Researcher: The target is a probable chorismate pyruvate-lyase from Betaproteobacteria: MKLKLHLHRPDRRAYSMDGGGWLPMLPLDLRPGVSSDFLRSKIMSAWLRESGSLTARLQRYGTTRVMRVRQTRAVPNRDERWFLGVNKSRQANQSLMIREVVLTVDGVPWVFAHTLANAPAMRLLRRAGRNALAVVLFTDPQVSAGPLQYHRVDVRHPLYRAAQTWCDDTTDGKPTGKPLALMARRALFTRGAARLLVTEVFLPLVATSAPHPRA

The starting binder is a nanobody: QVQLQESGGGLVQAGGSLRLSCAASGRTDSLKLEGWFRQAPGKEREFVTAIFVVTGYTNYADSVKGRFTISRDNAKNTAYLQMNSLKPEDTAVYYCAGSKKWGRLWTVVPDYWGQGTQVTVSS

Predicted starting complex, target first:
């Protein structure tokens, strides 16, 4: 059997003009049963593979709240336009709605979420309001969730730059305290013509959580 | 570096109210949370309450829940502790504390401490 190692190494091309670098598989060091013996890798892998409501999983660890960071229009990259069905030439310069939130557990940031929504999906965003988008996406039987994709993002990636503001400030006496990279995942959610590309960046404290919270 | 300065301590009768303030100065943009600890004579310093600067999430020790309220004016970089229904058991030196790290203040060693202000509740 042939192992494709270059699919699992850090890849400078992973952030490209067309949004490449998203893979249907976790990096090798995060897969279950591979030689990573650090508890952090097992914890991170479990979070990344959560196929249900991430918000519901967070609630097992404490009071979970959604803090809205920004909601605005932006032009998505080529890869994101393809997933949202706006990749035709007439739509190439159209803006989409971005909704960015931080999911907190007991006031602490655990997940930075970046959602792109096409025009039909605006109704779903409005229904969520200030609540977790998962409330709408996982309770509507007409919503379909696509498969997860994964990306290890570093300082060159816009998601890393947006998410790092929610990491610890460790510059007091230390050269750096920010992680070299963060793990991200995404899935396309659809309801008729409505499409939402939900991207979640996992913040460093997630990797130090217990597999199950203790009372 | 952040400096914390408390004010508002004093003597009050049981059942009374008192409001403490904690003004933060210096590199306050690094401050993730602020809170209050207290130390009664002969006892160890104990957690009272905390607030996260950005998220506004609050937590209270069981002994003060329902009687004490923490709030923050982010424009003034000042935290307030409103203490109502005070009991003689609340008599202590109250210390403002702060952290530059995300984490629960009740389990995180604070990075910054104020000088303390005395609160005395007479019976």
């Amino acid at each position: 059997m042939k192992l494709k190692l270059h699919l699992h190494r850090p890849d400078r091309r992973a952030y490209s003009m067309d949004g490449g670098g998203w893979l249907p598989m976790l990096p090798l060091d995060l897969r279950p049963g591979v030689s990573s013996d650090f508890l952090r890798s097992k914890i991170m892998s479990a979070w990344l593979r959560e196929s249900g409501s991430l918000t519901a999983r967070l609630q097992r660890y404490g009071t979970t709240r959604v803090m809205r960071v920004r909601q605005t229009r932006a032009v998505p990259n080529r890869d994101e336009r393809w997933f949202l069905g706006v990749n035709k030439s007439r739509q190439a310069n159209q803006s989409l709605m971005i909704r960015e939130v931080v999911l907190t557990v007991d006031g602490v940031p655990w997940v930075f979420a970046h959602t792109l929504a096409n025009a039909p999906a605006m109704r779903l965003l409005r229904r969520a309001g200030r609540n977790a988008l998962a409330v709408v996406l996982f309770t509507d039987p007409q919503v379909s969730a696509g498969p997860l994709q994964y990306h290890r993002v570093d300082v060159r990636h816009p998601l890393y730059r947006a998410a790092q503001t929610w990491c610890d400030d460790t510059t007091d006496g230390k050269p750096t305290g920010k992680p070299l990279a963060l793990m991200a995942r995404r899935a396309l959610f659809t309801r008729g013509a409505a499409r939402l590309l939900v991207t979640e960046v996992f913040l460093p404290l997630v990797a130090t959580s217990a597999p199950h919270p203790r009372a | 570096q952040v400096q914390l300065q408390e004010s508002g301590g004093g003597l009050v009768q049981a059942g009374g109210s008192l409001r403490l303030s904690c003004a933060a100065s210096g590199r306050t943009d690094s401050l993730k949370l602020e809170g209050w600890f207290r130390q009664a004579p002969g006892k160890e310093r104990e957690f009272v309450t905390a607030i996260f600067v950005v998220t506004g999430y609050t937590n209270y020790a069981d002994s003060v829940k329902g009687r004490f309220t923490i709030s923050r004016d982010n424009a003034k970089n000042t935290a307030y502790l409103q203490m109502n229904s005070l009991k003689p058991e609340d008599t202590a030196v109250y210390y403002c504390a702060g952290s530059k790290k995300w984490g629960r203040l009740w389990t995180v060693v604070p990075d910054y401490w104020g000088q303390g202000t005395q609160v005395t509740v007479s019976s």

Numbering runs sequentially along each chain. Where do the two meet?

Modeller: Every structure and outcome here is computed rather than measured. The site centres on the target's Asp106–Gly107 loop, the following strand residues Val108 and Pro109, and a stretch beginning at helical Trp166. The binder's CDR2 covers the loop with Phe52, Thr55 and Tyr57. From CDR3, Trp102 lies against Val108, Pro109 and Trp166, while Lys100 and Arg104 form salt bridges with the target's Asp172 and Asp106.

Researcher: What happens in the first trial, F52A/Y57E/W102A?

Modeller: It ranks far worse, with no reliable pose. The binder loses the rings that covered the target's Gly107, Val108 and Pro109, and Glu57 would bring negative charge near the target's Asp106. Any of these changes could be responsible.

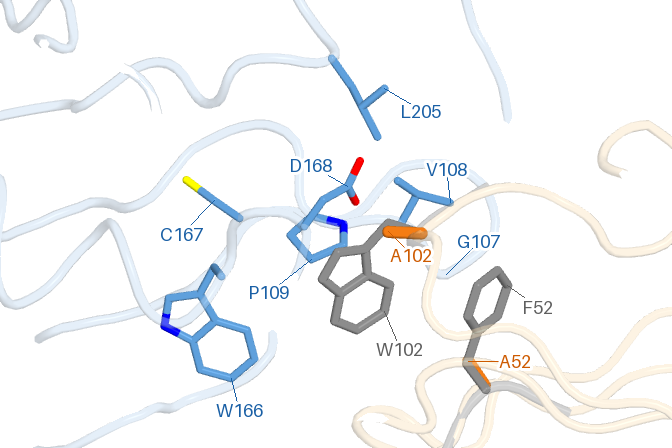
W102A and F52A near Gly107, Val108, Pro109 and Trp166, with old side chains gray, new ones orange and target residues blue. In every panel, a dashed line is a polar contact in that particular model; the text goes by what most predictions agree on, which may be fewer bonds.

Researcher: And F52V/Y57F/K101R/G103V?

Modeller: Predicted affinity is higher, and this becomes the parent sequence. The binder's Val52 keeps contact with the target's Gly107 but lets go of Val108. Phe57 still covers Thr63, Asp106 and Gly107, without tyrosine's hydrogen bond to Asp106. In CDR3, Arg101 rests against the target's Asp168, which lysine only grazed, and Val103 brushes Val108 and Leu205. Closer CDR3 packing may outweigh the contacts CDR2 gives up, though no single mutation can take the credit.

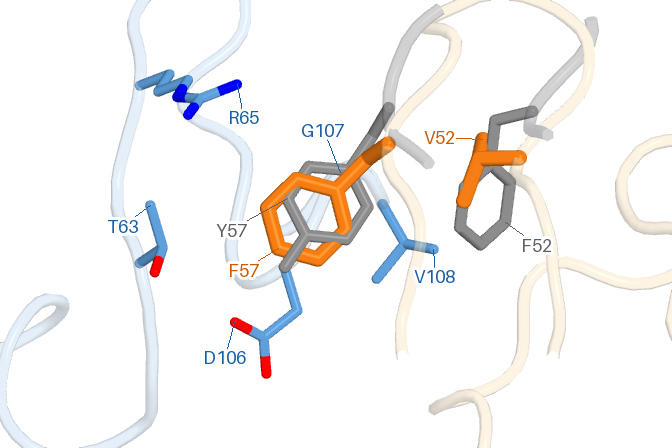
Y57F and F52V beside the target's Thr63, Asp106, Gly107 and Val108.

Researcher: How does F57Y/R104P/D111E compare?

Modeller: It ranks worse, so the parent sequence stays. The binder's Tyr57 regains its hydrogen bond to the target's Asp106. However, Arg104, which lay against the target's Trp110 and bonded to the Thr208 backbone, gives way to a proline that only skims Val108. Glu111, like the aspartate, has no lasting contact. The restored bond evidently does not compensate in this combination.

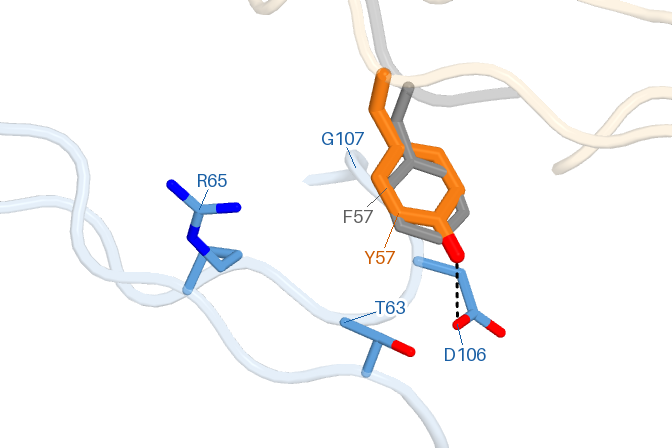
F57Y with the target's Thr63, Arg65, Asp106 and Gly107.

Researcher: What about V52Q/R101Y/V103I/L105Y?

Modeller: The prediction is about level, and the parent sequence is kept. The binder's Gln52 and Tyr101 take over the contacts with Gly107 and Asp168, while Ile103 and Tyr105 touch the target only lightly. The pose shifts: Arg104 gains packing against the target's Asp106 and Val108, and Trp102 loses its hydrogen bond to the Trp166 backbone. These changes may cancel.

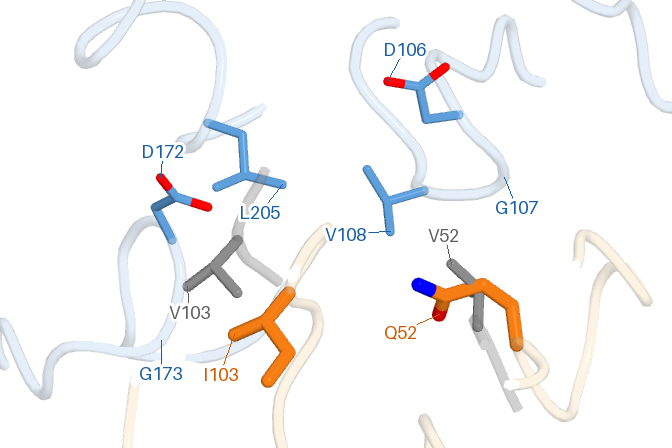
V52Q and V103I near the target's Asp106, Gly107, Val108 and Leu205.

Researcher: What does K100S/W106K/D111E do?

Modeller: It comes out ahead in the prediction and becomes the parent sequence. The binder's Lys100 had only grazed the target's Asp169, and its Trp106 had leaned on the target's Arg214. None of the three new residues holds a steady contact, so the contacts do not explain the gain.

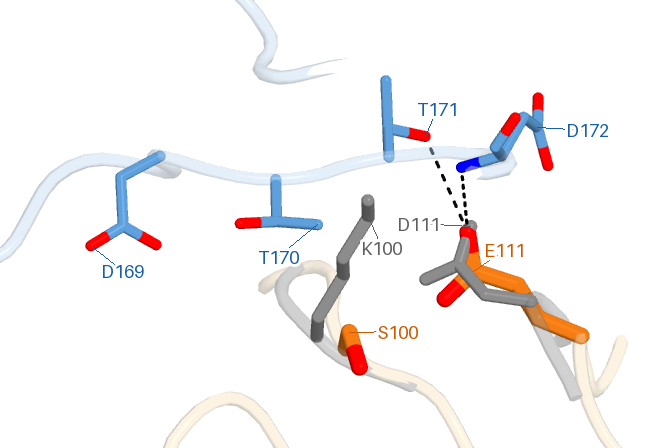
K100S and D111E, shown with the target's Asp169, Thr170, Thr171 and Asp172.

Researcher: Then S30Y/T55R/V103F/E111K?

Modeller: A large predicted loss, with no dependable pose. The binder's Thr55 sat against the target's Gly107 and hydrogen-bonded to its backbone. Glycine allows a close approach, which a long arginine may be unable to use. Phe103 also adds bulk where valine brushed the target's Val108 and Leu205. Ser30, in CDR1, and Glu111 had no stable contacts to lose.

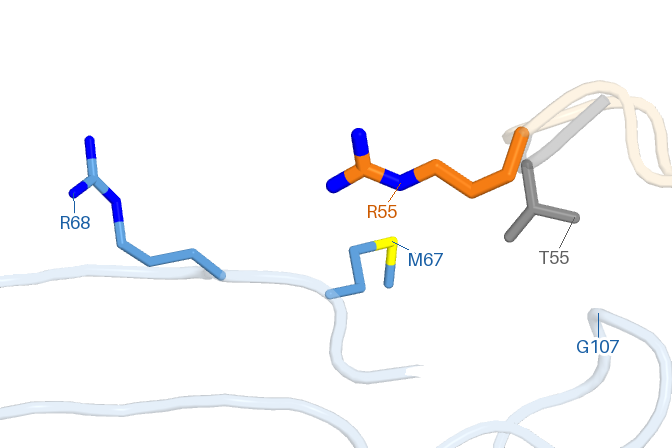
T55R near the target's Met67, Arg68 and Gly107.

Researcher: How does T55I/S100A/R101A/E111R fare?

Modeller: Predicted affinity is much lower, and the binder's placement is uncertain. Isoleucine is branched like threonine but has no hydroxyl to offer the target's Gly107 backbone. Alanine also removes the Arg101 side chain, which in this parent sequence touches the target's Asp168 and hydrogen-bonds to Thr171. Either loss could matter, whereas the binder's positions 100 and 111 had no steady partner.

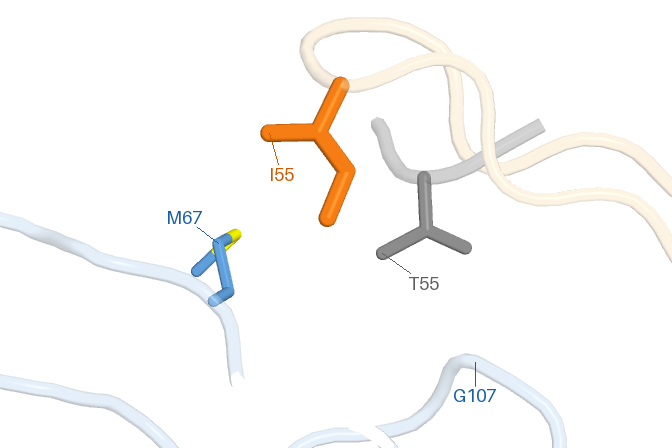
T55I beside the target's Met67 and Gly107.

Researcher: What comes of T55V/F57V/L105V/E111F?

Modeller: It falls far behind in the prediction and has no trustworthy pose. Valine nearly matches the shape of the binder's Thr55 but cannot make its side-chain hydrogen bond. That is no clean test of the hydroxyl, because Val57 also removes the ring spanning the target's Thr63, Arg65, Asp106 and Gly107, and Val105 shortens a side chain resting on Asp106.

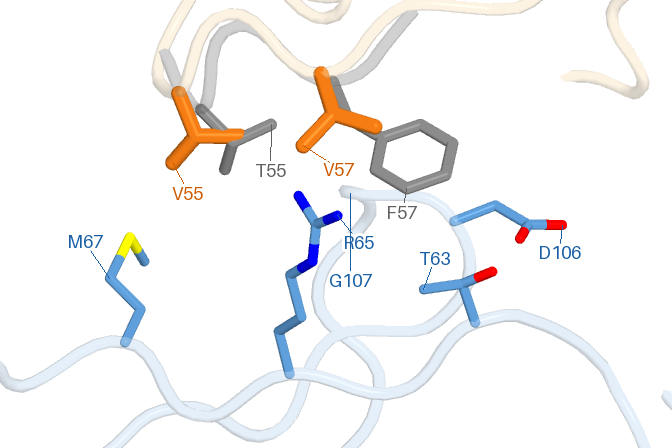
F57V and T55V with the target's Thr63, Arg65, Asp106 and Gly107.

Researcher: And F57N/W102M/R104F?

Modeller: This ranks much worse, and no convincing complex emerges. The binder's Trp102 lay on the target's Val108, Pro109 and Cys167. Methionine is hydrophobic but lacks that broad, rigid face. Asn57 gives up the ring over the target's loop, and Phe104 replaces the arginine against Trp110. Losing both original aromatic contacts is a plausible cause.

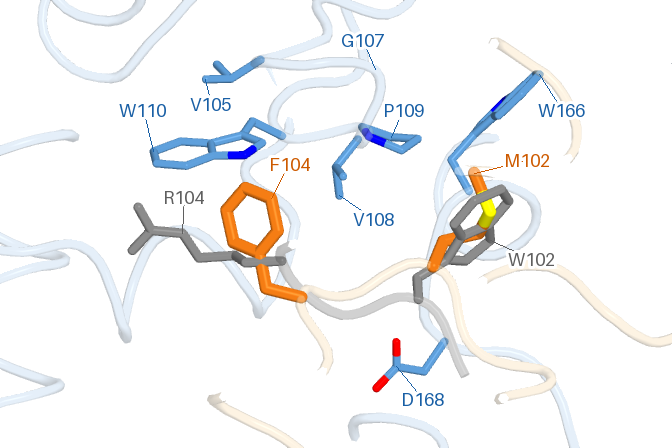
W102M and R104F near the target's Val108, Pro109, Trp110 and Trp166.

Researcher: Where does T55D/F57Y/R104G land?

Modeller: Far behind in the prediction, without a settled pose. The binder's Asp55 would put a negative charge against the target's Gly107 backbone, close to acidic Asp106. Gly104 removes the side chain that met the target's Trp110 and may loosen CDR3. Tyr57 was compatible with a defined pose earlier, making it the less likely cause.

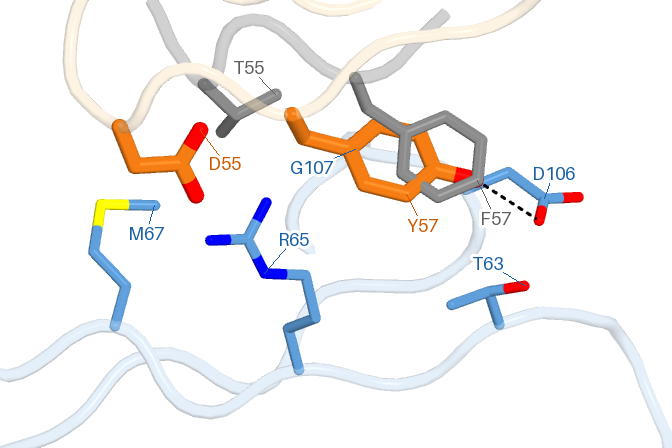
F57Y and T55D beside the target's Arg65, Met67, Asp106 and Gly107.

Researcher: What about S99T/R104P/T107D?

Modeller: A predicted gain, and all three carry forward into the parent sequence. The binder's position 104 trades arginine's contact with the target's Trp110 for proline packing against Leu205, a good nonpolar match that may also stiffen CDR3. The binder's residues 99 and 107 have no steady contact before or after. R104P was also in a trial that ranked worse, where it only skimmed Val108, so its value may depend on the surrounding sequence.

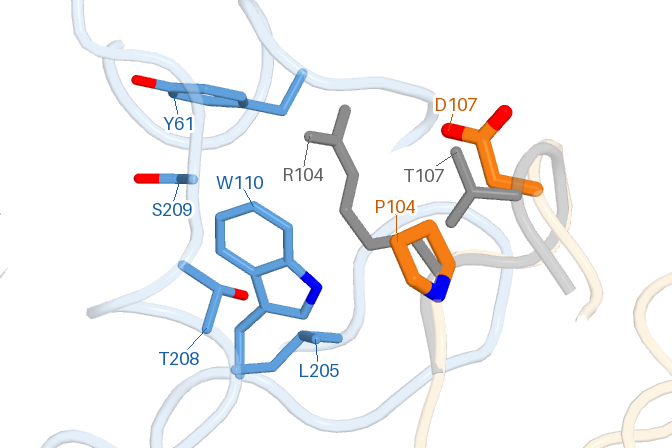
R104P and T107D, shown with the target's Tyr61, Trp110, Leu205 and Thr208.

Researcher: How does T55Q/W102D/P104F/E111S do?

Modeller: Its predicted affinity is far lower, with no clear pose. Asp102 puts a small charged group where the binder's tryptophan covered the target's Val108, Pro109 and Cys167 and bonded to the Trp166 backbone. Gln55 may be too long for threonine's bond to Gly107, and Phe104 replaces the compact proline against Leu205. Their effects cannot be separated.

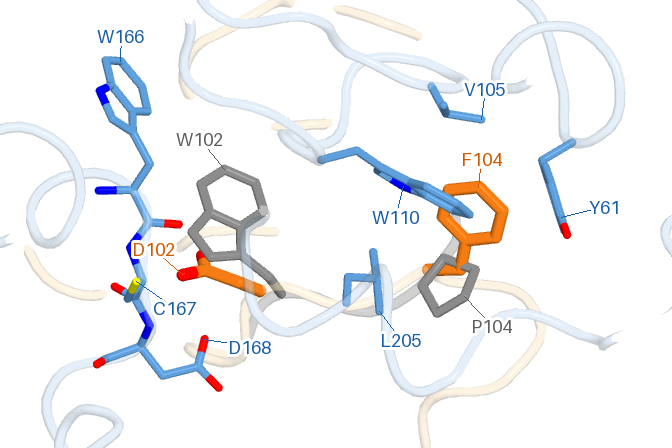
W102D and P104F near the target's Trp166, Cys167, Asp168 and Leu205.

Researcher: And F57L/S100N/P104N/L105F?

Modeller: The prediction shows a large loss and cannot place the binder reliably. Leu57 stays hydrophobic but lacks a flat face for the target's Thr63, Asp106 and Gly107. Asn104 puts a polar group where proline met Leu205, and Phe105 enlarges the residue on Asp106. The binder's Ser100 had only fleeting contact with Asp168 and Thr170.

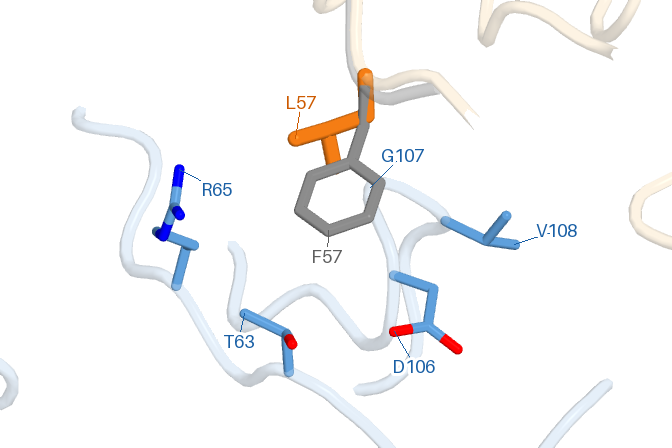
F57L with the target's Thr63, Arg65, Asp106 and Gly107.

Researcher: What is the result for R27N/V52L/F57M/R101Y?

Modeller: It ranks far worse, again lacking a credible pose. The binder's Arg27 had no steady contact, and Tyr101 sat on the target's Asp168 in an earlier, level trial. That points tentatively to CDR2, where Met57 removes the ring and Leu52 changes the shape presented to the target's Gly107.

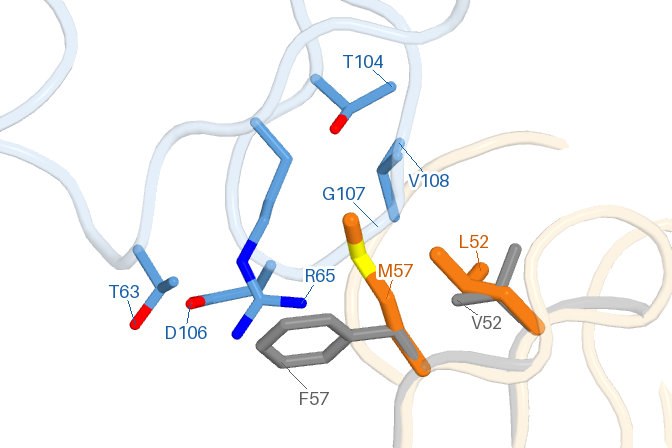
F57M and V52L beside the target's Thr63, Asp106, Gly107 and Val108.

Researcher: How about V53I/F57Y/V109T?

Modeller: Predicted affinity is essentially unchanged, so the parent sequence stands. The binder's Tyr57 keeps the ring's contacts and adds packing and a hydrogen bond with the target's Arg65. The binder's positions 53 and 109 make no lasting contact in either form. Here an extra hydrogen bond brings no evident advantage.

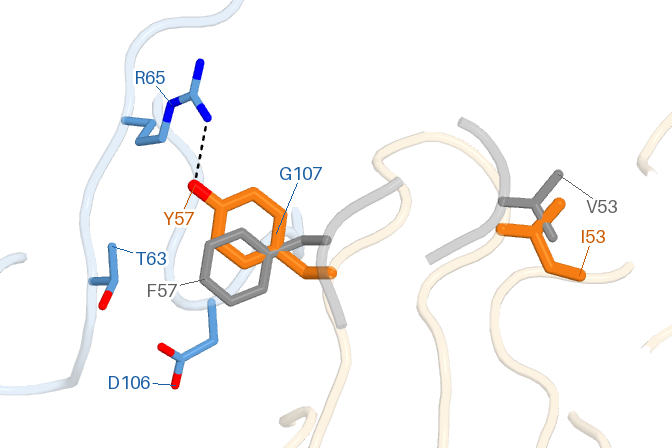
F57Y and V53I, shown with the target's Thr63, Arg65, Asp106 and Gly107.

Researcher: Which design is best overall?

Modeller: The one combining F52V/Y57F/K101R/G103V, K100S/W106K/D111E and S99T/R104P/T107D. It ranks far better than the start and has a confidently predicted interface: QVQLQESGGGLVQAGGSLRLSCAASGRTDSLKLEGWFRQAPGKEREFVTAIVVVTGFTNYADSVKGRFTISRDNAKNTAYLQMNSLKPEDTAVYYCAGTSRWVPLKDVVPEYWGQGTQVTVSS

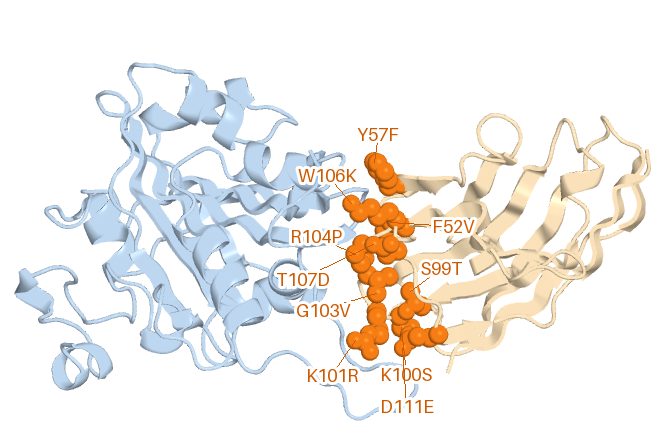
The whole final complex, with the target pale blue, the binder pale orange and side chains that differ from the start as orange spheres.

Researcher: So what does this target want from a binder?

Modeller: The predictions favor three features. Binder position 57 offers an aromatic ring, phenylalanine or tyrosine, to the target's Thr63, Asp106 and Gly107. Thr55 supplies a small hydroxyl-bearing side chain for the Gly107 backbone. Trp102 covers Val108, Pro109 and Cys167 and hydrogen-bonds to the Trp166 backbone and Asp168.

Around these, the best design sets Val52 on the target's Gly107, Arg101 on Asp168, Pro104 on Leu205 and Leu105 on Asp106, though these positions show more tolerance. The starting salt bridges appear dispensable.

The predictions argue against a non-aromatic residue at 57 and against replacing Thr55 or Trp102. Every trial with such a mutation ranks far worse, although each includes other mutations, so the evidence is a consistent pattern rather than proof for any one position.